Designing a minibinder against an Altiarchaeales DUF4276 family protein

A surface rich in lysine and arginine poses an awkward problem: a binder has to accommodate those charges while covering nonpolar side chains and replacing the water around exposed backbone groups. This site, on a DUF4276 family protein from unclassified Candidatus Altiarchaeales, presented that mixture across helices, strands and loops.

Target sequence: MKNCKSFYLWVEDRYGTKFFSRLLERIESKLEVTIPKRYPEGKFIKIKSARTVGNIETKIDKAVALAWKRYDCAIVVCDGDGKREERLKRLNKKVSEIKERPENKNKKVIIIVFKNAIESDWIEKGLDKKIDYRDKAELPDYANKLNLNLLKNDDNFKEFIYAVDP

Starting binder, 85 residues: QISNKERLEILEKKAIPIKSGNGVKVFLYRVKDEDDDPNDPDAQYFIYILKKDGSFKAKIKIGNLKEMLKEAEKEADEVIEENAQ

Backbone model:
């Protein structure tokens, strides 16, 4: 089975929700794949901001459990700040208990942690140029400008595409 | 799963109608969820487009209502013009 019939996308900062909505629109168009849109209430896709990585680290288990009430996948995306493997290990440990519960047997969580940050890992790579990381409000505009071919071999980007492709 | 007829009935009850023309109908639908922050000025929407052949296309949008109404009308004008032939 491809991974997600419906998904809750939980991202680190508030401008990330607009960035990912625009990125998803581009991925659908470029890949000629329809992201699942079977219900008019939008039950297939929800995009939310955690506002901080700290909220992700402390609340991921509760956020994933809540997402699983309506969605078959929770997709969590956050920066690694140079500690990707350590952060990924901590986040996976926090969700491990709820994944083991029998009511969640068919539910899925996908955790994507950048090596450093979305800016360096995807945006600078996709634009093939440096940007000012302090300008978070510019994130949504960058989504429209990425050369997605420059991201096709990025492991995190491949995992994201696999998760959202029906 | 629901039929396109059932989807249209839901959209006519719950969505904001934007424009119709040339066999096309366009709706703006606000996505509500239990964990939504009522103080966040931005919300998630879908722009739903009922095409001539009875199928639906949907576009995911994030923004405030004023922005979304403008975007939905622009999308509607474009898709309706595309179906003038």
């Amino acid at each position: 089975m491809k991974n997600c019939k419906s998904f809750y996308l939980w991202v680190e900062d508030r401008y990330g929700t607009k960035f990912f909505s625009r990125l998803l629109e581009r991925i659908e168009s470029k890949l000629e794949v329809t992201i699942p849109k079977r219900y008019p209430e939008g039950k297939f896709i929800k995009i939310k901001s955690a506002r901080t990585v700290g909220n992700i680290e402390t609340k991921i288990d509760k956020a994933v459990a809540l997402a699983w009430k309506r969605y078959d996948c929770a997709i969590v995306v956050c920066d690694g700040d140079g500690k990707r493997e350590e952060r990924l290990k901590r986040l996976n440990k926090k969700v491990s208990e709820i994944k083991e519960r029998p009511e969640n047997k068919n539910k899925k969580v996908i955790i994507i942690v950048f090596k450093n940050a979305i800016e360096s890992d995807w945006i600078e790579k996709g634009l093939d140029k440096k940007i000012d990381y302090r300008d978070k409000a510019e994130l949504p505009d960058y989504a429209n400008k990425l050369n997605l071919n420059l991201l096709k071999n990025d492991d995190n980007f491949k995992e994201f595409i696999y998760a959202v492709d029906p | 799963q629901i039929s396109n007829k059932e989807r249209l009935e839901i959209l006519e009850k719950k969505a904001i109608p934007i424009k119709s023309g040339n066999g096309v109908k366009v709706f703006l639908y606000r996505v509500k969820d239990e964990d939504d922050d009522p103080n966040d000025p931005d919300a998630q929407y879908f722009i739903y487009i009922l095409k001539k052949d009875g199928s639906f296309k949907a576009k995911i949008k994030i923004g405030n209502l004023k922005e979304m109404l403008k975007e939905a009308e622009k999308e509607a004008d474009e898709v309706i013009e595309e179906n003038a032939q």

Every structure and outcome here reflects how a structure prediction model saw the interface, and none was measured in a lab. Each candidate was made from the best design so far, called the reference, and replaced it only by ranking higher. All mutations were in the binder, and target residues are identified as such.

1. F46Y ranked about level with the reference and was not kept. In strand 3, F46 had only grazed target I45, whereas the tyrosine hydrogen-bonded to that residue's backbone. The new bond may have merely repaid the cost of taking a hydroxyl out of water.

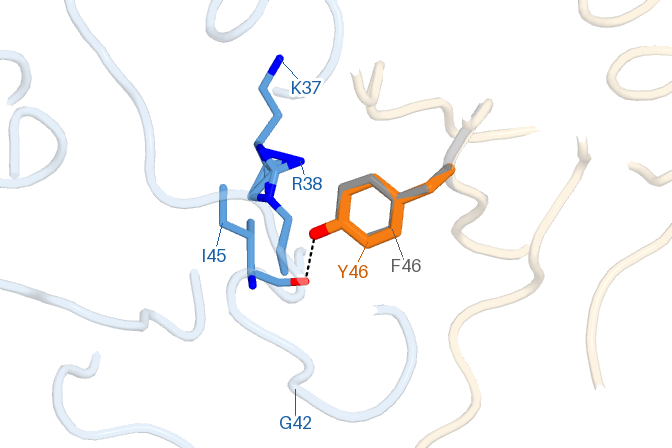
F46Y, with the old side chain gray, the new one orange, and target K37, R38, G42 and I45 blue. Here and below, any dashes link polar atoms that lie close in one sampled model; the text counts only contacts that most of the models share.

2. L11Y ranked higher and became the reference. This helix 1 position traded leucine's contact with target P40 for packing against target Y39 and a hydrogen bond to its backbone. Tyrosine plausibly suited this loop by offering both a ring and a donor. Binder Y29, F56 and I60 also gained contacts, while R7 lost one.

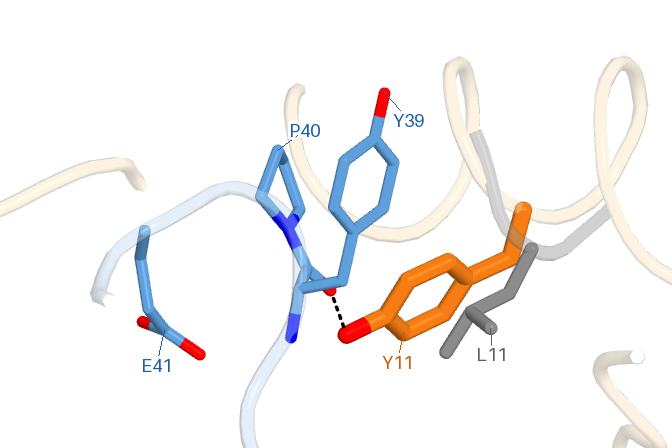
L11Y beside target Y39, P40 and E41.

3. R30K with K61G was strongly favored by the calculation, and both were carried forward. Neither position, in strands 2 and 4 respectively, had held a steady target contact, and afterward K30 merely brushed target Y39. Nearby, binder V31 exchanged a backbone hydrogen bond to target K46 for packing on target Y39, binder K32 bonded to that tyrosine through its own backbone, and binder Y29 gained contact with target P40. The benefit was probably indirect and could not be assigned to either mutation.

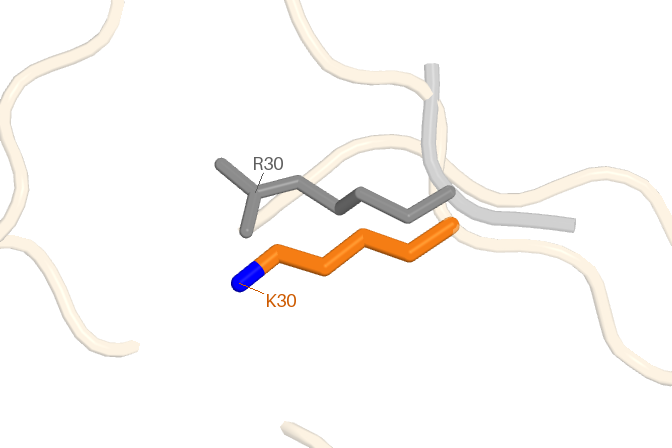
R30K, with no target residue near enough to be drawn.

4. D35R with Q44W ranked far lower. Loop residue D35 had formed a salt bridge with target K48, and Q44 in strand 3 had hydrogen-bonded to the backbone of target I45 and I47. The model could not place this candidate reliably. Charge reversal beside a lysine and a bulky ring replacing an amide were both plausible causes.

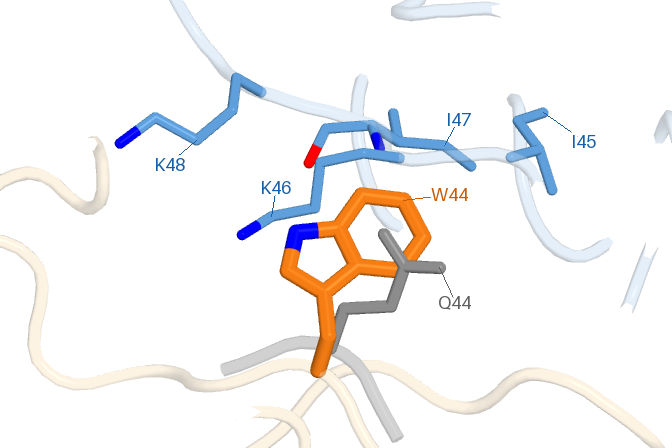
Q44W laid onto the earlier design's pose, with target I45, K46, I47 and K48.

5. Q1E with R7M was heavily disfavored. The terminal residue lost its faint contact with target R38, while position 7 in helix 1 went from sitting near that like charge to resting against target Y39. The salt bridge from binder D35 to target K48 also disappeared, which may have mattered more than any relief of repulsion.

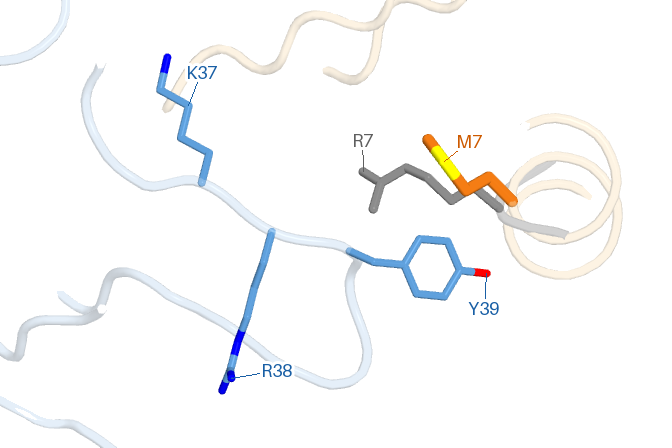
R7M with target K37, R38 and Y39.

6. Q44S fell far below the reference. Serine still touched target K46 and bonded to the backbone of target I47, but the bond to target I45 was gone. Glutamine's longer reach, with both a donor and an acceptor, probably let it bridge the two sites on this strand.

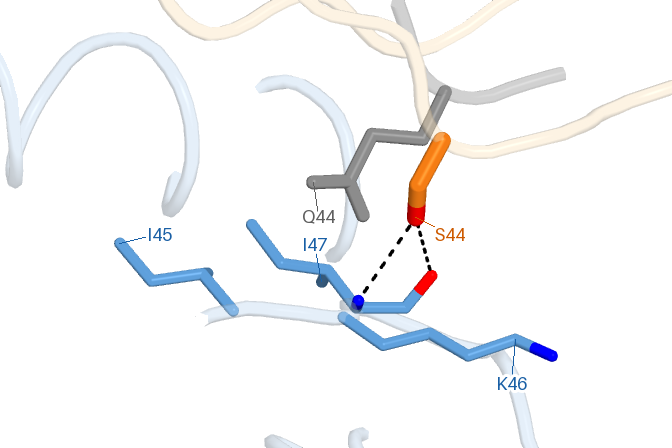
Q44S alongside target I45, K46 and I47.

7. Y48D ranked much lower. From strand 3, tyrosine had hydrogen-bonded to the backbone of target K37 and Y39, whereas aspartate made no lasting contact. A negative charge near basic residues apparently could not replace a side chain that reached the loop.

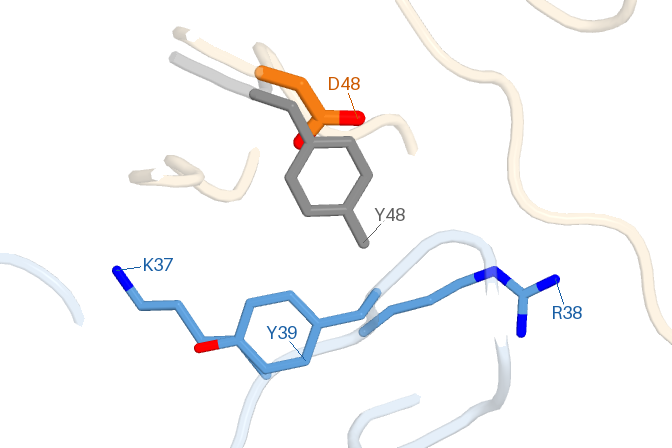
Y48D with target K37, R38 and Y39.

8. F46M with K70A was strongly disfavored by the calculation. In this reference, F46 nestled against target K37, Y39 and F44, but methionine only skimmed target G42. Binder position 70, in helix 2, had no steady contact either way. Lost aromatic packing seemed the likelier cause, and a new salt bridge from binder E34 to target R70 did not rescue the pair.

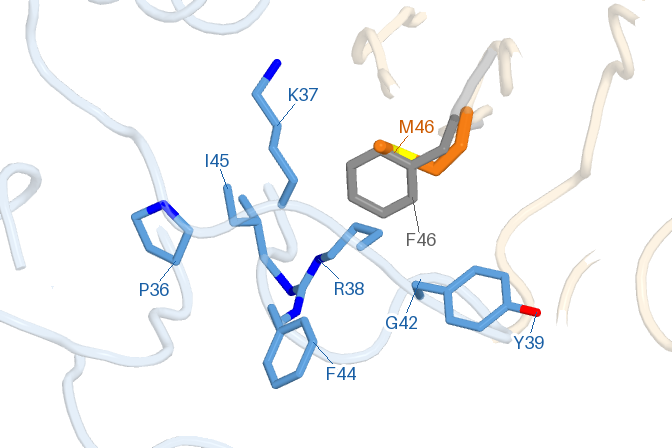
F46M among target P36, K37, R38, Y39, G42, F44 and I45.

9. D40N with Q44I ranked far beneath the reference. The mutations removed the loop charge that had paired with target R51 and the amide that had bonded to the target strand. Either loss could have been responsible, and the predicted placement was too uncertain to read new contacts.

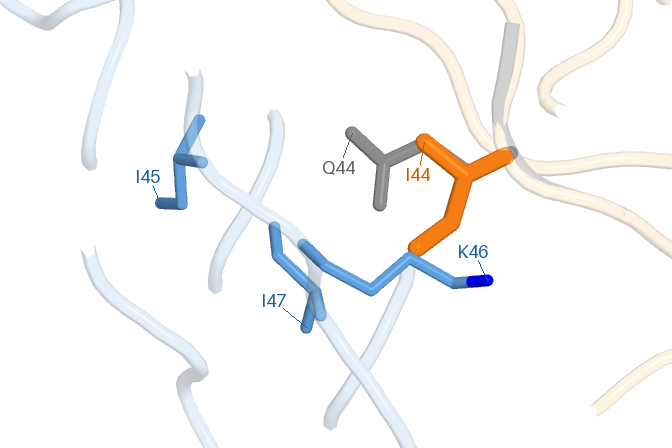
Q44I superimposed on the earlier design's pose, with target I45, K46 and I47.

10. R7L came out much lower in the ranking. Leucine removed the positive charge near target R38 and leaned on target Y39, as did binder I10, Y11 and Y48. However, binder V31 and K32 lost their hold on that tyrosine, and I2 left target E41. The rearranged loop contacts may have cost more than the repulsion had.

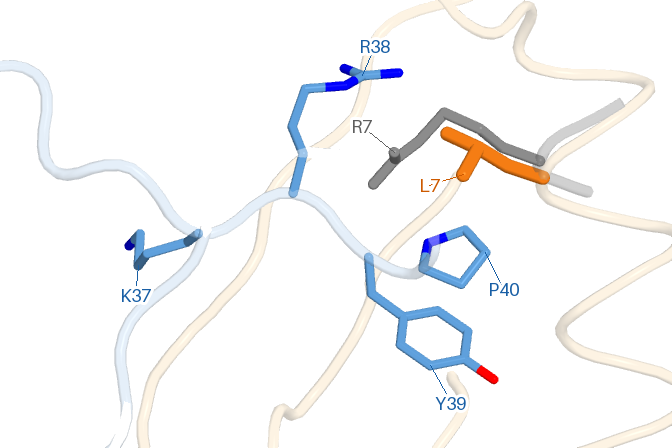
R7L near target K37, R38, Y39 and P40.

11. D42A was sharply disfavored. Alanine erased this loop residue's salt bridge with target R14 and offered no contact in return. With no other contact changes apparent, the result suggested that this charge pair mattered in its own right.

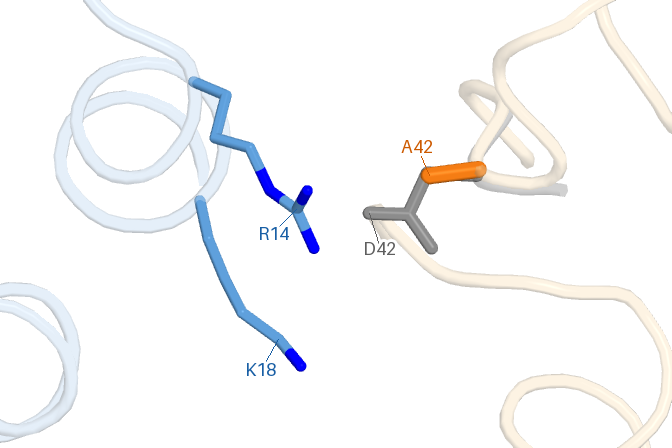
D42A with target R14 and K18.

12. Y29R with I62V ranked far lower. Arginine in strand 2 kept contact with target Y39 but lost target P40. In strand 4, the shorter valine retained target T17, K18 and S21 but no longer reached target I47. Both mutations thinned the nonpolar packing, so either might have contributed.

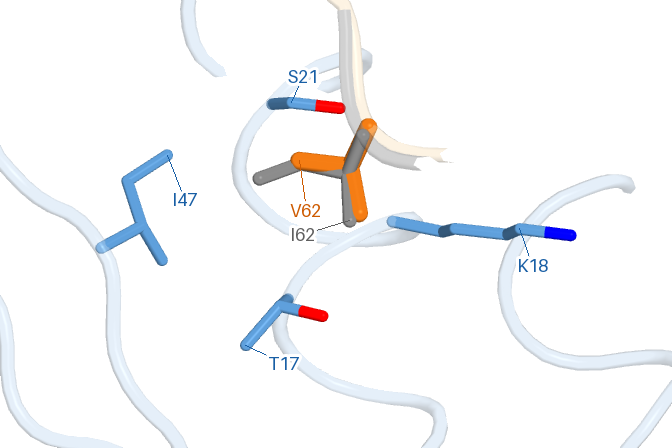
I62V with target T17, K18, S21 and I47.

13. F46M alone was also strongly disfavored. Methionine lay against target K37 but missed target Y39 and F44, and binder V31 and K32 lost target Y39 too. The mutation was therefore damaging without K70A, probably because a flexible chain filled this space less well than a flat ring.

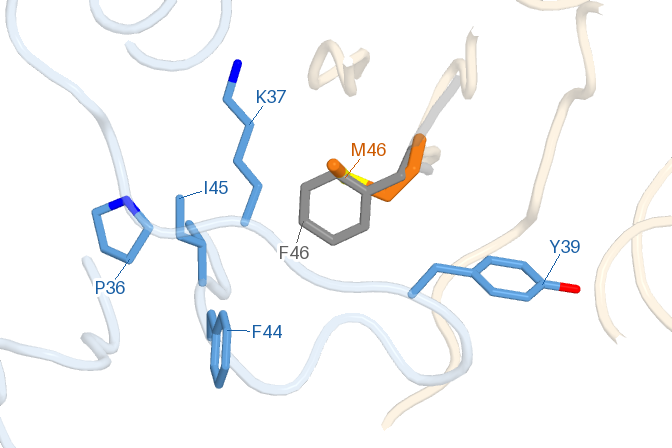
F46M amid target P36, K37, Y39, F44 and I45.

14. Q1G with Y48W dropped far down the ranking. Glycine gave up a marginal contact with target R38. Tryptophan bonded to that arginine's backbone, replacing tyrosine's bonds to target K37 and Y39, while binder Y29 lost its packing. The larger ring, with its differently placed donor, may have disturbed the fit, although its effect was not isolated.

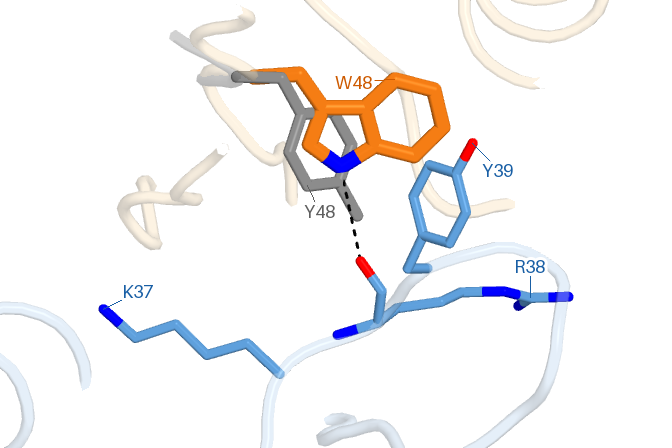
Y48W beside target K37, R38 and Y39.

15. Y29T with D36L was disfavored by a wide margin. Threonine lost the packing on target Y39 and P40, leucine lost the binder loop's salt bridges to target K46 and K48, and the binder shifted on the target. Weakening two separate patches plausibly explained the movement.

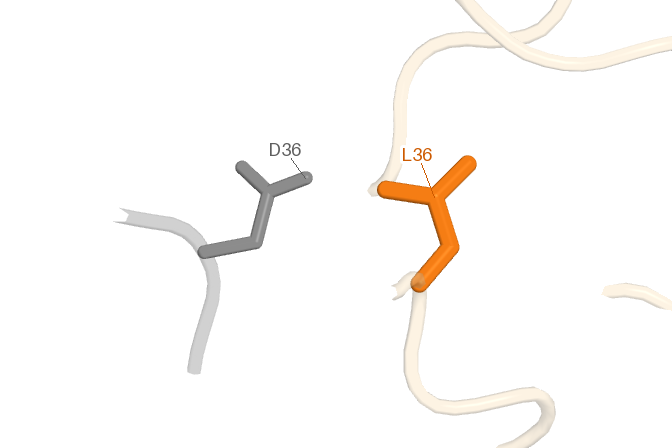
D36L, with the old binder laid onto the new pose and no target residue close enough to draw.

16. K59R ranked much lower than the reference. Both side chains lay against target E25 from strand 4, so the local contacts did not explain the result. Farther away, binder V31 and K32 lost target Y39, suggesting an indirect effect.

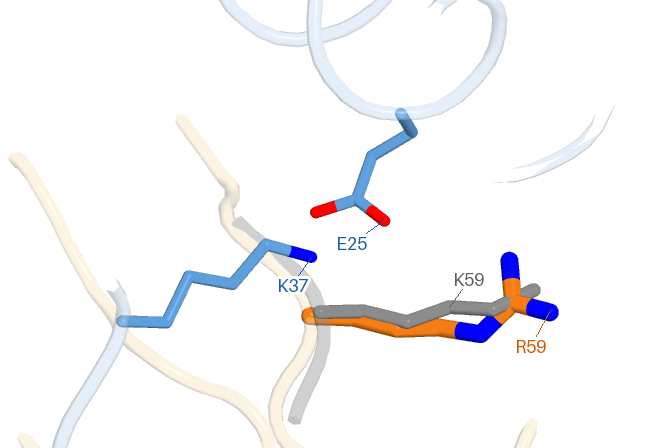
K59R with target E25 and K37.

The best design overall was candidate 3, carrying L11Y, R30K and K61G. It ranked far higher than the start, and its interface was predicted with confidence.

Final sequence: QISNKERLEIYEKKAIPIKSGNGVKVFLYKVKDEDDDPNDPDAQYFIYILKKDGSFKAKIGIGNLKEMLKEAEKEADEVIEENAQ

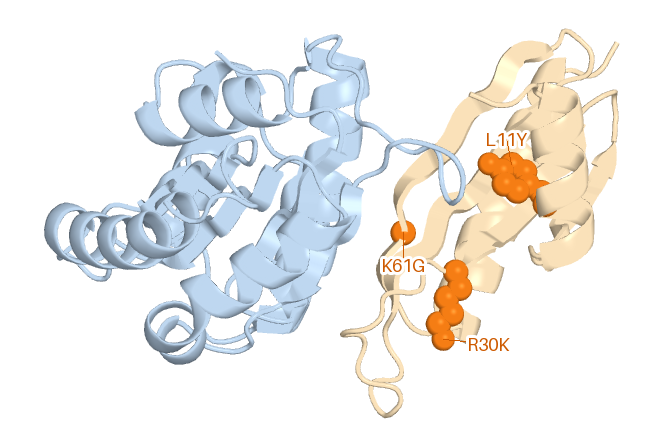
The final complex, with the target pale blue, the binder pale orange, and side chains that differ from the start as orange spheres.

For this target, the predictions favored an acidic binder loop facing the basic residues: D35 and D36 toward target K48, D36 also toward target K46, D40 toward target R51, and D42 toward target R14. Only D42 was tested alone. They also favored glutamine at binder position 44, long enough to bridge backbone groups on the target strand, and retained the nonpolar I60 and I62 against the target helix and strand.

Around the target loop from K37 to P40, the calculation preferred aromatic binder residues: Y29 for packing, phenylalanine at 46 (tyrosine was tolerated in the starting design), and Y48 for backbone hydrogen bonds. Y11 helped when introduced, though it held no steady contact in the final model. K30 and G61 were supported only as a pair, and the accompanying contacts from binder V31 and K32 to target Y39 vanished in many disfavored candidates.

The predictions argued against removing the loop's negative charges, shortening Q44, or replacing the interface rings with nonaromatic side chains. Even a nonpolar replacement for binder R7 or the conservative K59R was costly, so a mutation was best judged by its effect on the whole modelled interface.